The target is PhnH, a phosphonate metabolism protein from an unclassified Synechococcus; the sequence used here may be one domain of it. Its binding site is a hydrophobic patch on a set of helices, bordered by charged side chains and proline-containing loops. The binder is a three-helix miniprotein of 67 residues.

Target sequence: MSKAYGPTPGLAEKQSQQVFRALVRALSYPGRLESFPARSLRQAFRLIGLTLVDGNVGVWAPSWLLSDLRGQDPRPVALEAADFVFAEQLESLPAGPDSLLALKRGTHLEPEAGATLILGAPLGRGSPVLLRGPGIAGEIQLAVGLPSLFWQLRSQILAYPLGVDILLTDGPQVVGLPRSVEVGGWAMS

Starting binder: MKLTPKDRRIFLDILKIVNLELLAKKFEGLSIKEQKKMFKEAIKKEPKITNPEIRKEMLDIIDDVFS

The predicted pose of the binder on its target:
Amino acid sequence: MSKAYGPTPGLAEKQSQQVFRALVRALSYPGRLESFPARSLRQAFRLIGLTLVDGNVGVWAPSWLLSDLRGQDPRPVALEAADFVFAEQLESLPAGPDSLLALKRGTHLEPEAGATLILGAPLGRGSPVLLRGPGIAGEIQLAVGLPSLFWQLRSQILAYPLGVDILLTDGPQVVGLPRSVEVGGWAMS
Amino acid sequence: MKLTPKDRRIFLDILKIVNLELLAKKFEGLSIKEQKKMFKEAIKKEPKITNPEIRKEMLDIIDDVFS
């Protein structure tokens, strides 16, 4: 019983549905702070990993997360080959923000094969940026604790239809930044 | 019905494609309605989704998210 001290089967199923639906909302309505059923960043990473990762994808992640996901048969790979990248903060990446330049961006035939970056960041505070694109009515503002260099490098790696999709989380909240979203207002911050 | 991680990745990949198609068409202000429509059509036609119960669950999720 100690090995199986997670939620009951019915509760675990409800939590799994909550997690996936939150991720779908985040990517469908980019820039909105979506509630996430996690109390900490590490719990959020664990939930996202359990939801999306199995042995058929490459993952770059902290060792504690790879250990927690061992039942999913995760396949650790180099950053350049990863389908999913988990970084607790921007500085956790091997070259900090410059690591964005190493991520897979997909191909014109399979743009969806680009990496998904799950990145820890302060949400609801920090310098605001302005978002436009699919799932956004007009323009919205997002306050997130990421430096101008992050936004600059993100803009450099997006070349329709190539790019990287990003999920930002602080644990209890998640925000989607799919490659389809234009982000402005960061150059003066 | 419980989706597998593979099912979920297929679902999200389709959403990425729909968002890119909307971007190419320059739909703003109305993209949520068109996003839902395109997403449902793509799920209905996706050959990687072979189990009709999985397809139904995915369509239900779209209806919930885009309600």

All the structures and binding effects described here are computed, not measured.

The binder's first helix runs across the site, from target Phe20 and Leu52 to the loops bearing target Pro134 and Tyr160. Its second helix meets target Ser28 and Tyr29, and its third lies along target Arg21, Val24 and Arg25. Each design makes changes to the best design so far, always on the binder.

The first design makes D13S in the first helix, where the aspartate rests against target Glu112. It is predicted to bind about as tightly as the starting binder, and the change is not kept. Serine touches the same glutamate, so removing a negative charge beside it seems to bring no net benefit.

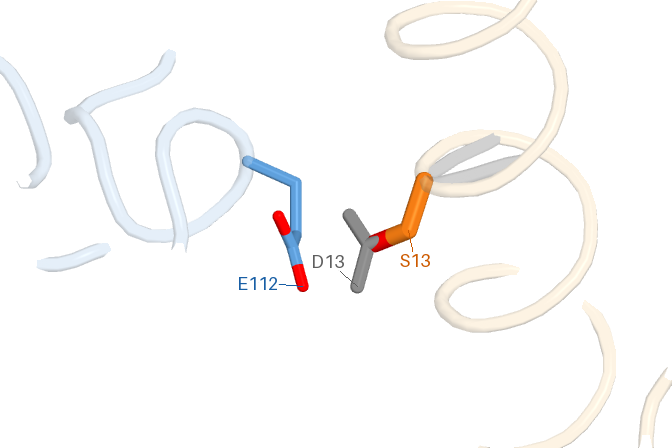
D13S beside target Glu112, with the old side chain in gray, the new one in orange and the target in blue. The close-ups each come from a single predicted structure, whose polar contacts are dashed; the text goes by what most predictions agree on, which may be fewer bonds.

The next design pairs L15P with D64L. Binder Leu15, in the first helix, touches target Leu27, while binder Asp64, in the third, forms a salt bridge with target Arg21. Together the changes sharply reduce predicted binding and are dropped. Proline still reaches Leu27, but the new leucine has no stable partner. Proline lacks the backbone NH that a helix uses for hydrogen bonding, making it a likely culprit, though the lost salt bridge may also contribute.

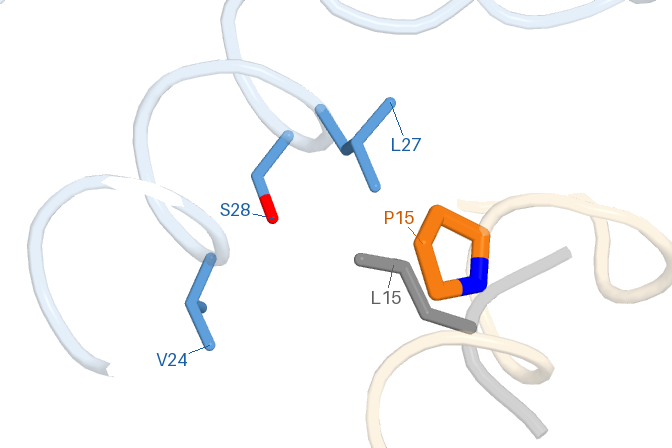
L15P with target Val24, Leu27 and Ser28.

K16R replaces a first-helix lysine that touches target Glu112, hydrogen-bonds to Thr116 and pairs with Asp165, close to the target's positive Arg179. Computed affinity stays about level, so lysine remains. Arginine loses the Glu112 and Thr116 contacts but keeps the salt bridge, suggesting that those two contacts are dispensable.

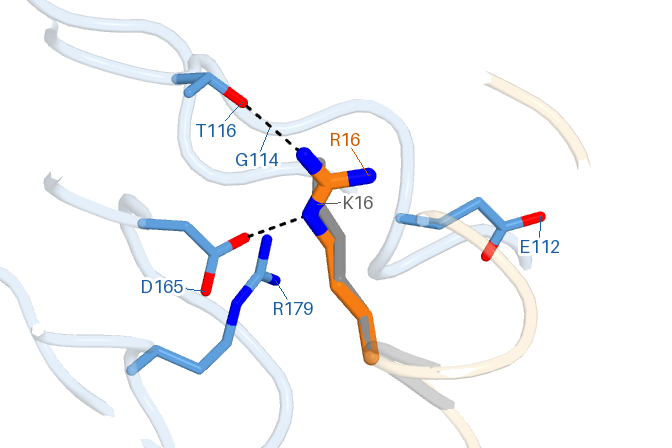
K16R among target Glu112, Thr116, Asp165 and Arg179.

L15I and V65A come together. The leucine touches target Leu27, and the valine, in the third helix, lies against target Val24 and Arg25 while its backbone hydrogen-bonds to target Tyr29. This design is predicted to bind more loosely and is set aside. Isoleucine reaches both Val24 and Leu27, whereas alanine only grazes the valine's partners. Lost packing at binder position 65 is a plausible cause, but branched isoleucine may also suit the helix less well than leucine.

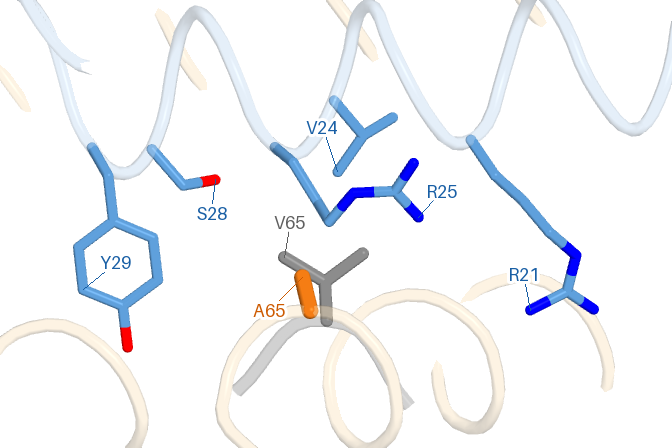
V65A with target Val24, Arg25 and Tyr29.

P5S alters the start of the first helix, where proline sits against target Thr51, Leu52 and Asp54. In this binder, the change does not appreciably alter modelled binding, and proline stays. Serine still touches Leu52 and Asp54 and hydrogen-bonds to the backbone of Thr51, apparently an even trade.

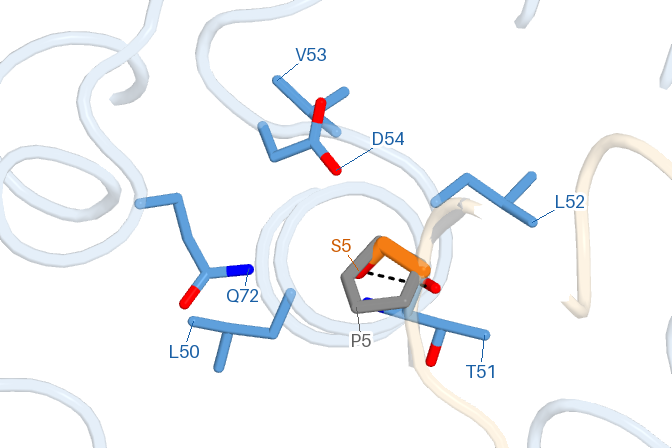
P5S with target Thr51, Leu52 and Asp54.

I62V and D64E both fall in the third helix. The isoleucine has no lasting contact with the target, and the aspartate pairs with target Arg21. Predicted affinity is essentially flat, and neither change is kept. Valine likewise stays off the target, and glutamate preserves the salt bridge, so its extra length seems easy to accommodate.

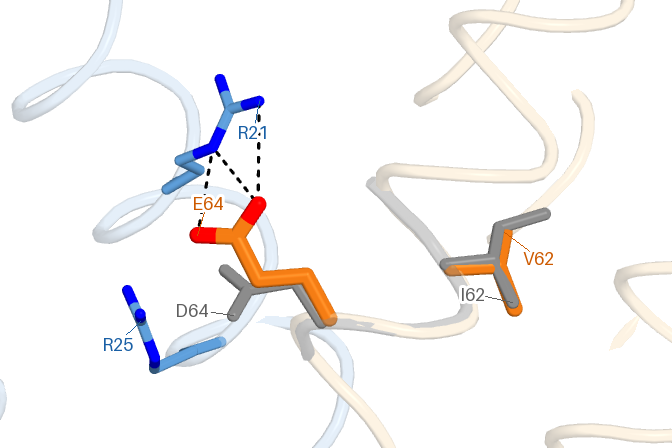
D64E and I62V, shown with target Arg21 and Arg25.

F39Y and F66L replace two phenylalanines. Binder Phe39, in the second helix, makes no consistent target contact, while binder Phe66, in the tail, touches target Ser28. The design is predicted to bind more tightly and becomes the best design so far, carrying both changes forward. Tyrosine now meets Ser28, and leucine touches both Ser28 and target Tyr29. Binder Leu15 also shifts from target Leu27 to Val24. A closer fit around Ser28 may explain the gain, but neither change can be credited alone.

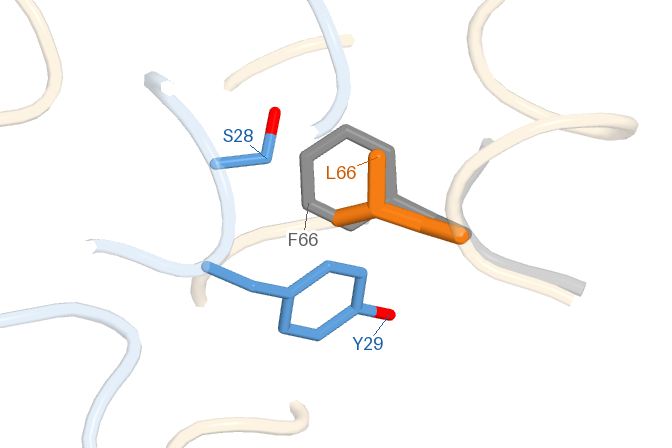
F66L with target Ser28 and Tyr29.

On this new background, I17V shortens a first-helix side chain that leans on target Glu112. The change leaves computed binding much as it was and is not retained. Valine makes the same contact, so isoleucine's extra carbon appears to add little.

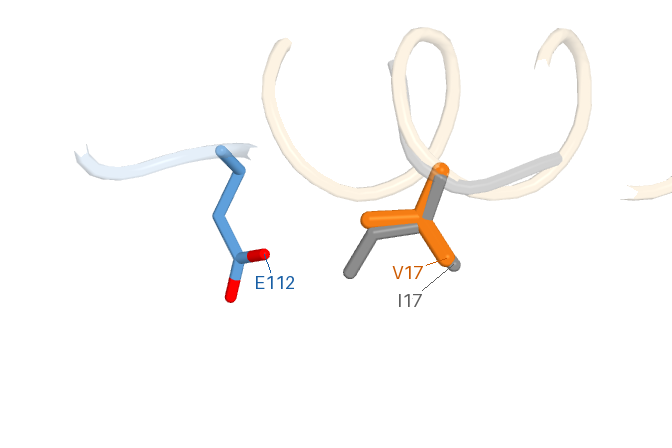
I17V beside target Glu112.

L20F changes a first-helix leucine nestled among target Pro111, Tyr160, Pro161 and Arg179. Predicted affinity falls steeply, and leucine stays. Phenylalanine keeps three of those partners but leaves Pro111 and touches target Ser180 instead. Both side chains are hydrophobic, so the likely problem is shape: a broad, rigid ring may not settle where leucine does.

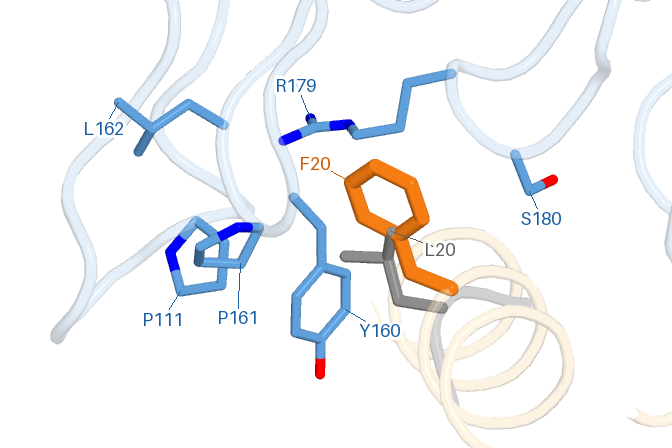
L20F among target Pro111, Tyr160, Pro161, Arg179 and Ser180.

L15M revisits the binder leucine that now rests on target Val24. The design is expected to bind much like the best design so far, which stands. Methionine reaches target Val24, Leu27 and Ser28, while binder Tyr39 loses its own contact with Ser28. Touching more residues need not help, perhaps because neighbouring side chains compete for the same surface.

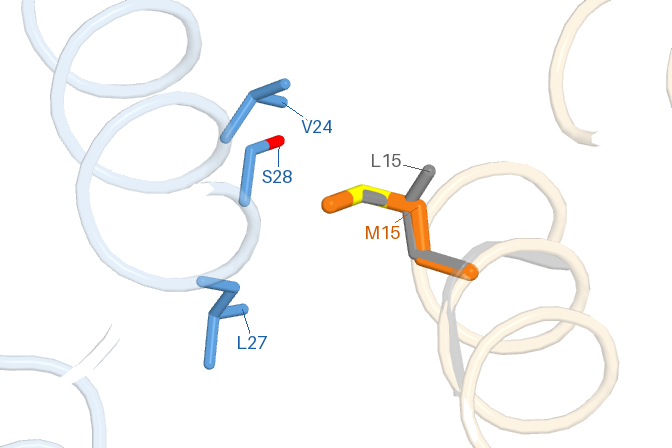
L15M with target Val24, Leu27 and Ser28.

P5M and R9V lie early in the first helix. The proline touches target Leu52 and Asp54; the arginine hydrogen-bonds to that leucine's backbone, pairs with that aspartate and lies against target Val57 and Phe84. The changes make little difference to predicted binding and are not adopted. Methionine adds target Thr51 and Gln72, while valine keeps only the Val57 and Phe84 contacts. Either the new packing offsets the lost polar bonds, or those bonds contribute little.

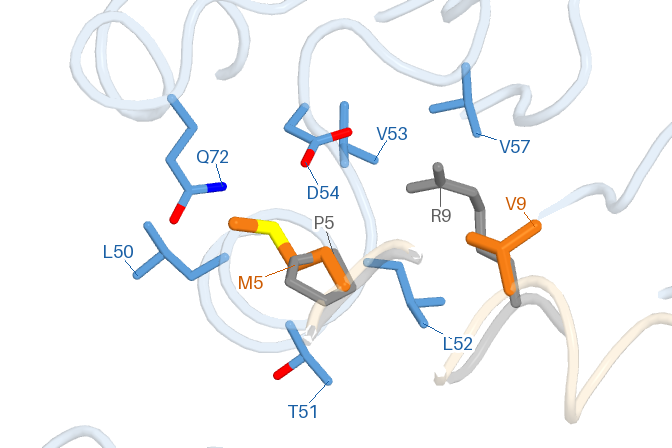
P5M and R9V with target Thr51, Leu52, Asp54, Val57 and Gln72.

M1N changes the binder's first residue, which only brushes target Gln17. Modelled affinity holds steady, and methionine remains. Asparagine finds no regular partner, consistent with a chain end that matters little to the interface.

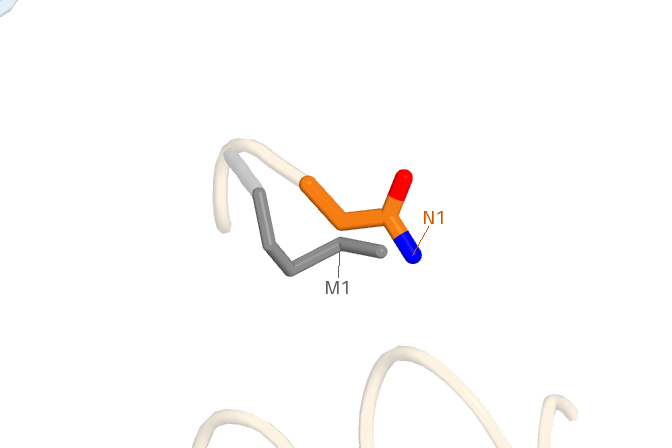
M1N, with no target residue near enough to be drawn.

L23W and V65W introduce two tryptophans. Binder Leu23, late in the first helix, touches target Pro134, Tyr160 and Ser180, and binder Val65 now lies on target Arg21, Val24 and Arg25. The design is predicted to hold the target more loosely and is discarded. Binder Trp23 leaves Pro134 and picks up target Pro161 and Arg179, while binder Trp65 moves over to target Ser28 and Tyr29. Binder Gln35 also loses its hydrogen bond to the Ser28 backbone. One or both rings may be too large for the original position.

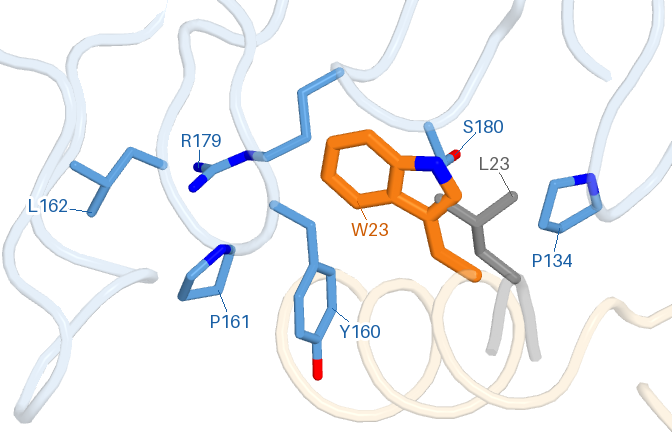
L23W among target Pro134, Tyr160, Pro161, Arg179 and Ser180.

K2A trims a lysine that precedes the first helix and touches target Glu13. It has no clear effect on computed binding and is not carried forward. Alanine still touches the glutamate, suggesting that a positive charge is optional here.

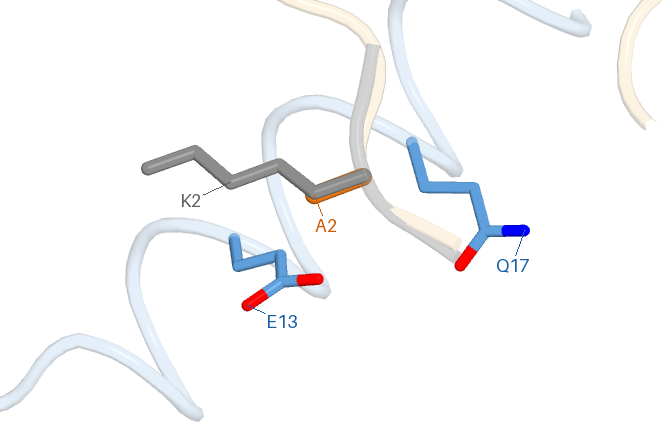
K2A with target Glu13 and Gln17.

L20R puts a charged side chain in place of the leucine held by target Pro111, Tyr160, Pro161 and Arg179. Predicted affinity goes down, so leucine is again retained. Arginine gains a salt bridge with target Glu112, but loses Tyr160 and brings its charge close to Arg179. Repulsion and poorer packing probably outweigh the new bridge. Taken with the phenylalanine result, this points to a pocket suited to a compact, nonpolar side chain.

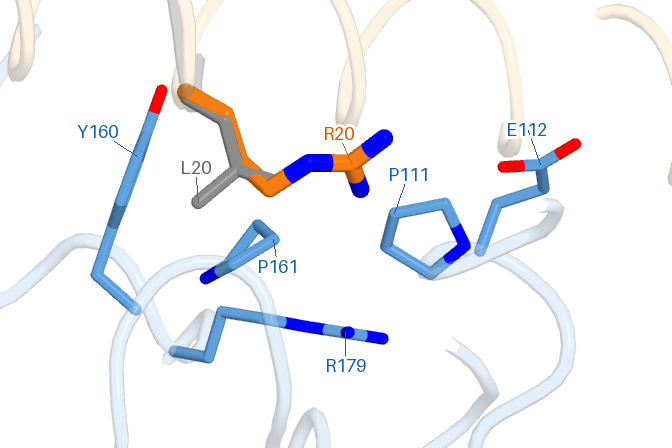
L20R among target Pro111, Glu112, Tyr160, Pro161 and Arg179.

F11I replaces a first-helix aromatic ring that lies against target Phe20. The design is modelled as binding less tightly than the best design so far, and phenylalanine stays. Isoleucine also touches Phe20, so the contacts alone do not explain the loss. The larger ring may cover this hydrophobic surface more fully.

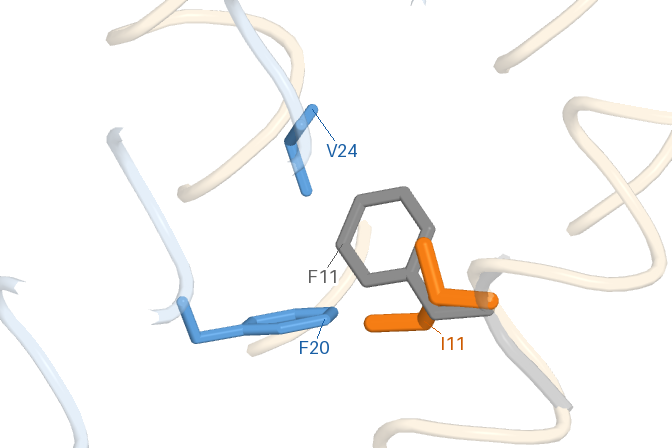
F11I with target Phe20 and Val24.

I17V returns alongside D64N, changing the isoleucine that touches target Glu112 and the aspartate that pairs with target Arg21. Together they scarcely alter predicted binding, and neither is kept. Valine maintains its contact, and asparagine lies against Arg21 and hydrogen-bonds to it. Since I17V alone is also neutral, an uncharged polar partner for Arg21 seems sufficient.

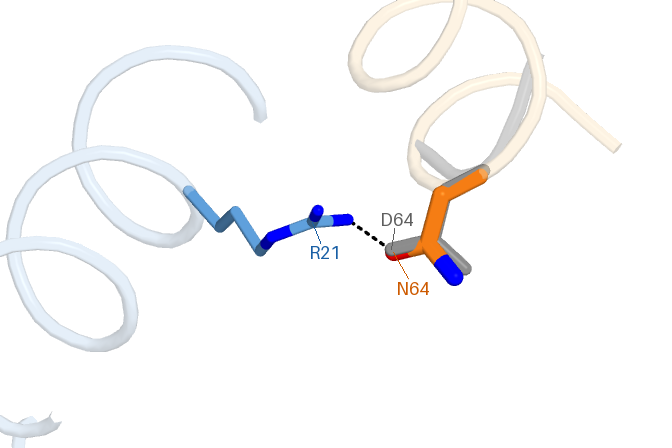
D64N beside target Arg21.

L23Q places a polar amide where the binder's leucine touches target Pro134, Tyr160 and Ser180. Predicted affinity goes up, and the change is kept. Glutamine retains Pro134 and Ser180, loses Tyr160 and shows no new hydrogen bond, so its contacts do not account for the gain. One possibility is that this spot is partly exposed to water and suits a flexible polar side chain.

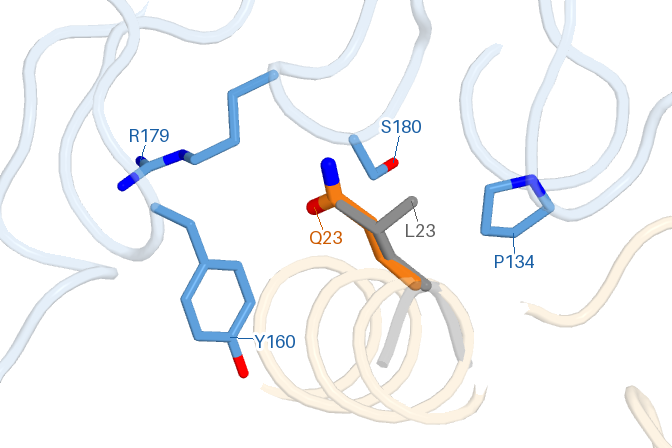
L23Q with target Pro134, Tyr160, Arg179 and Ser180.

The best design overall combines L23Q, F39Y and F66L, and is predicted to bind more tightly than the starting binder.

Final binder: MKLTPKDRRIFLDILKIVNLELQAKKFEGLSIKEQKKMYKEAIKKEPKITNPEIRKEMLDIIDDVLS

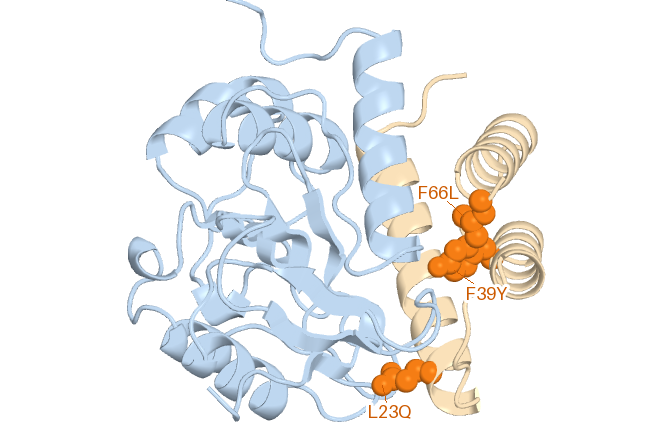
The final complex, with the target in pale blue, the binder in pale orange and the side chains that differ from the start as orange spheres.

Against this target, the predictions favor a first helix with well-fitted hydrophobic side chains. The clearest preferences are for binder Phe11 against target Phe20, and binder Leu20 among target Pro111, Tyr160, Pro161 and Arg179. They also favor glutamine at binder position 23, beside target Pro134 and Ser180, and the combination of binder Tyr39 and Leu66 around target Ser28. Valine looks the safest choice at binder position 65, though its replacements appear only in paired changes.

Binder position 16 accepts lysine or arginine opposite target Asp165, position 64 accepts aspartate, glutamate or asparagine opposite target Arg21, and position 15 accepts leucine or methionine. Binder positions 1, 2, 5, 13 and 17 tolerate the changes tried, as does position 9 when changed along with 5. Binder Leu12 sits on the central hydrophobic patch, and binder Arg8, Asn19 and Gln35 hydrogen-bond to the target's backbone, but their importance is untested.

The predictions argue against a ring or a positive charge at binder position 20, and against trading the ring at 11 for isoleucine. With less certainty about which partner is responsible, they also disfavor proline at 15 with leucine at 64, isoleucine at 15 with alanine at 65, and tryptophans at 23 and 65.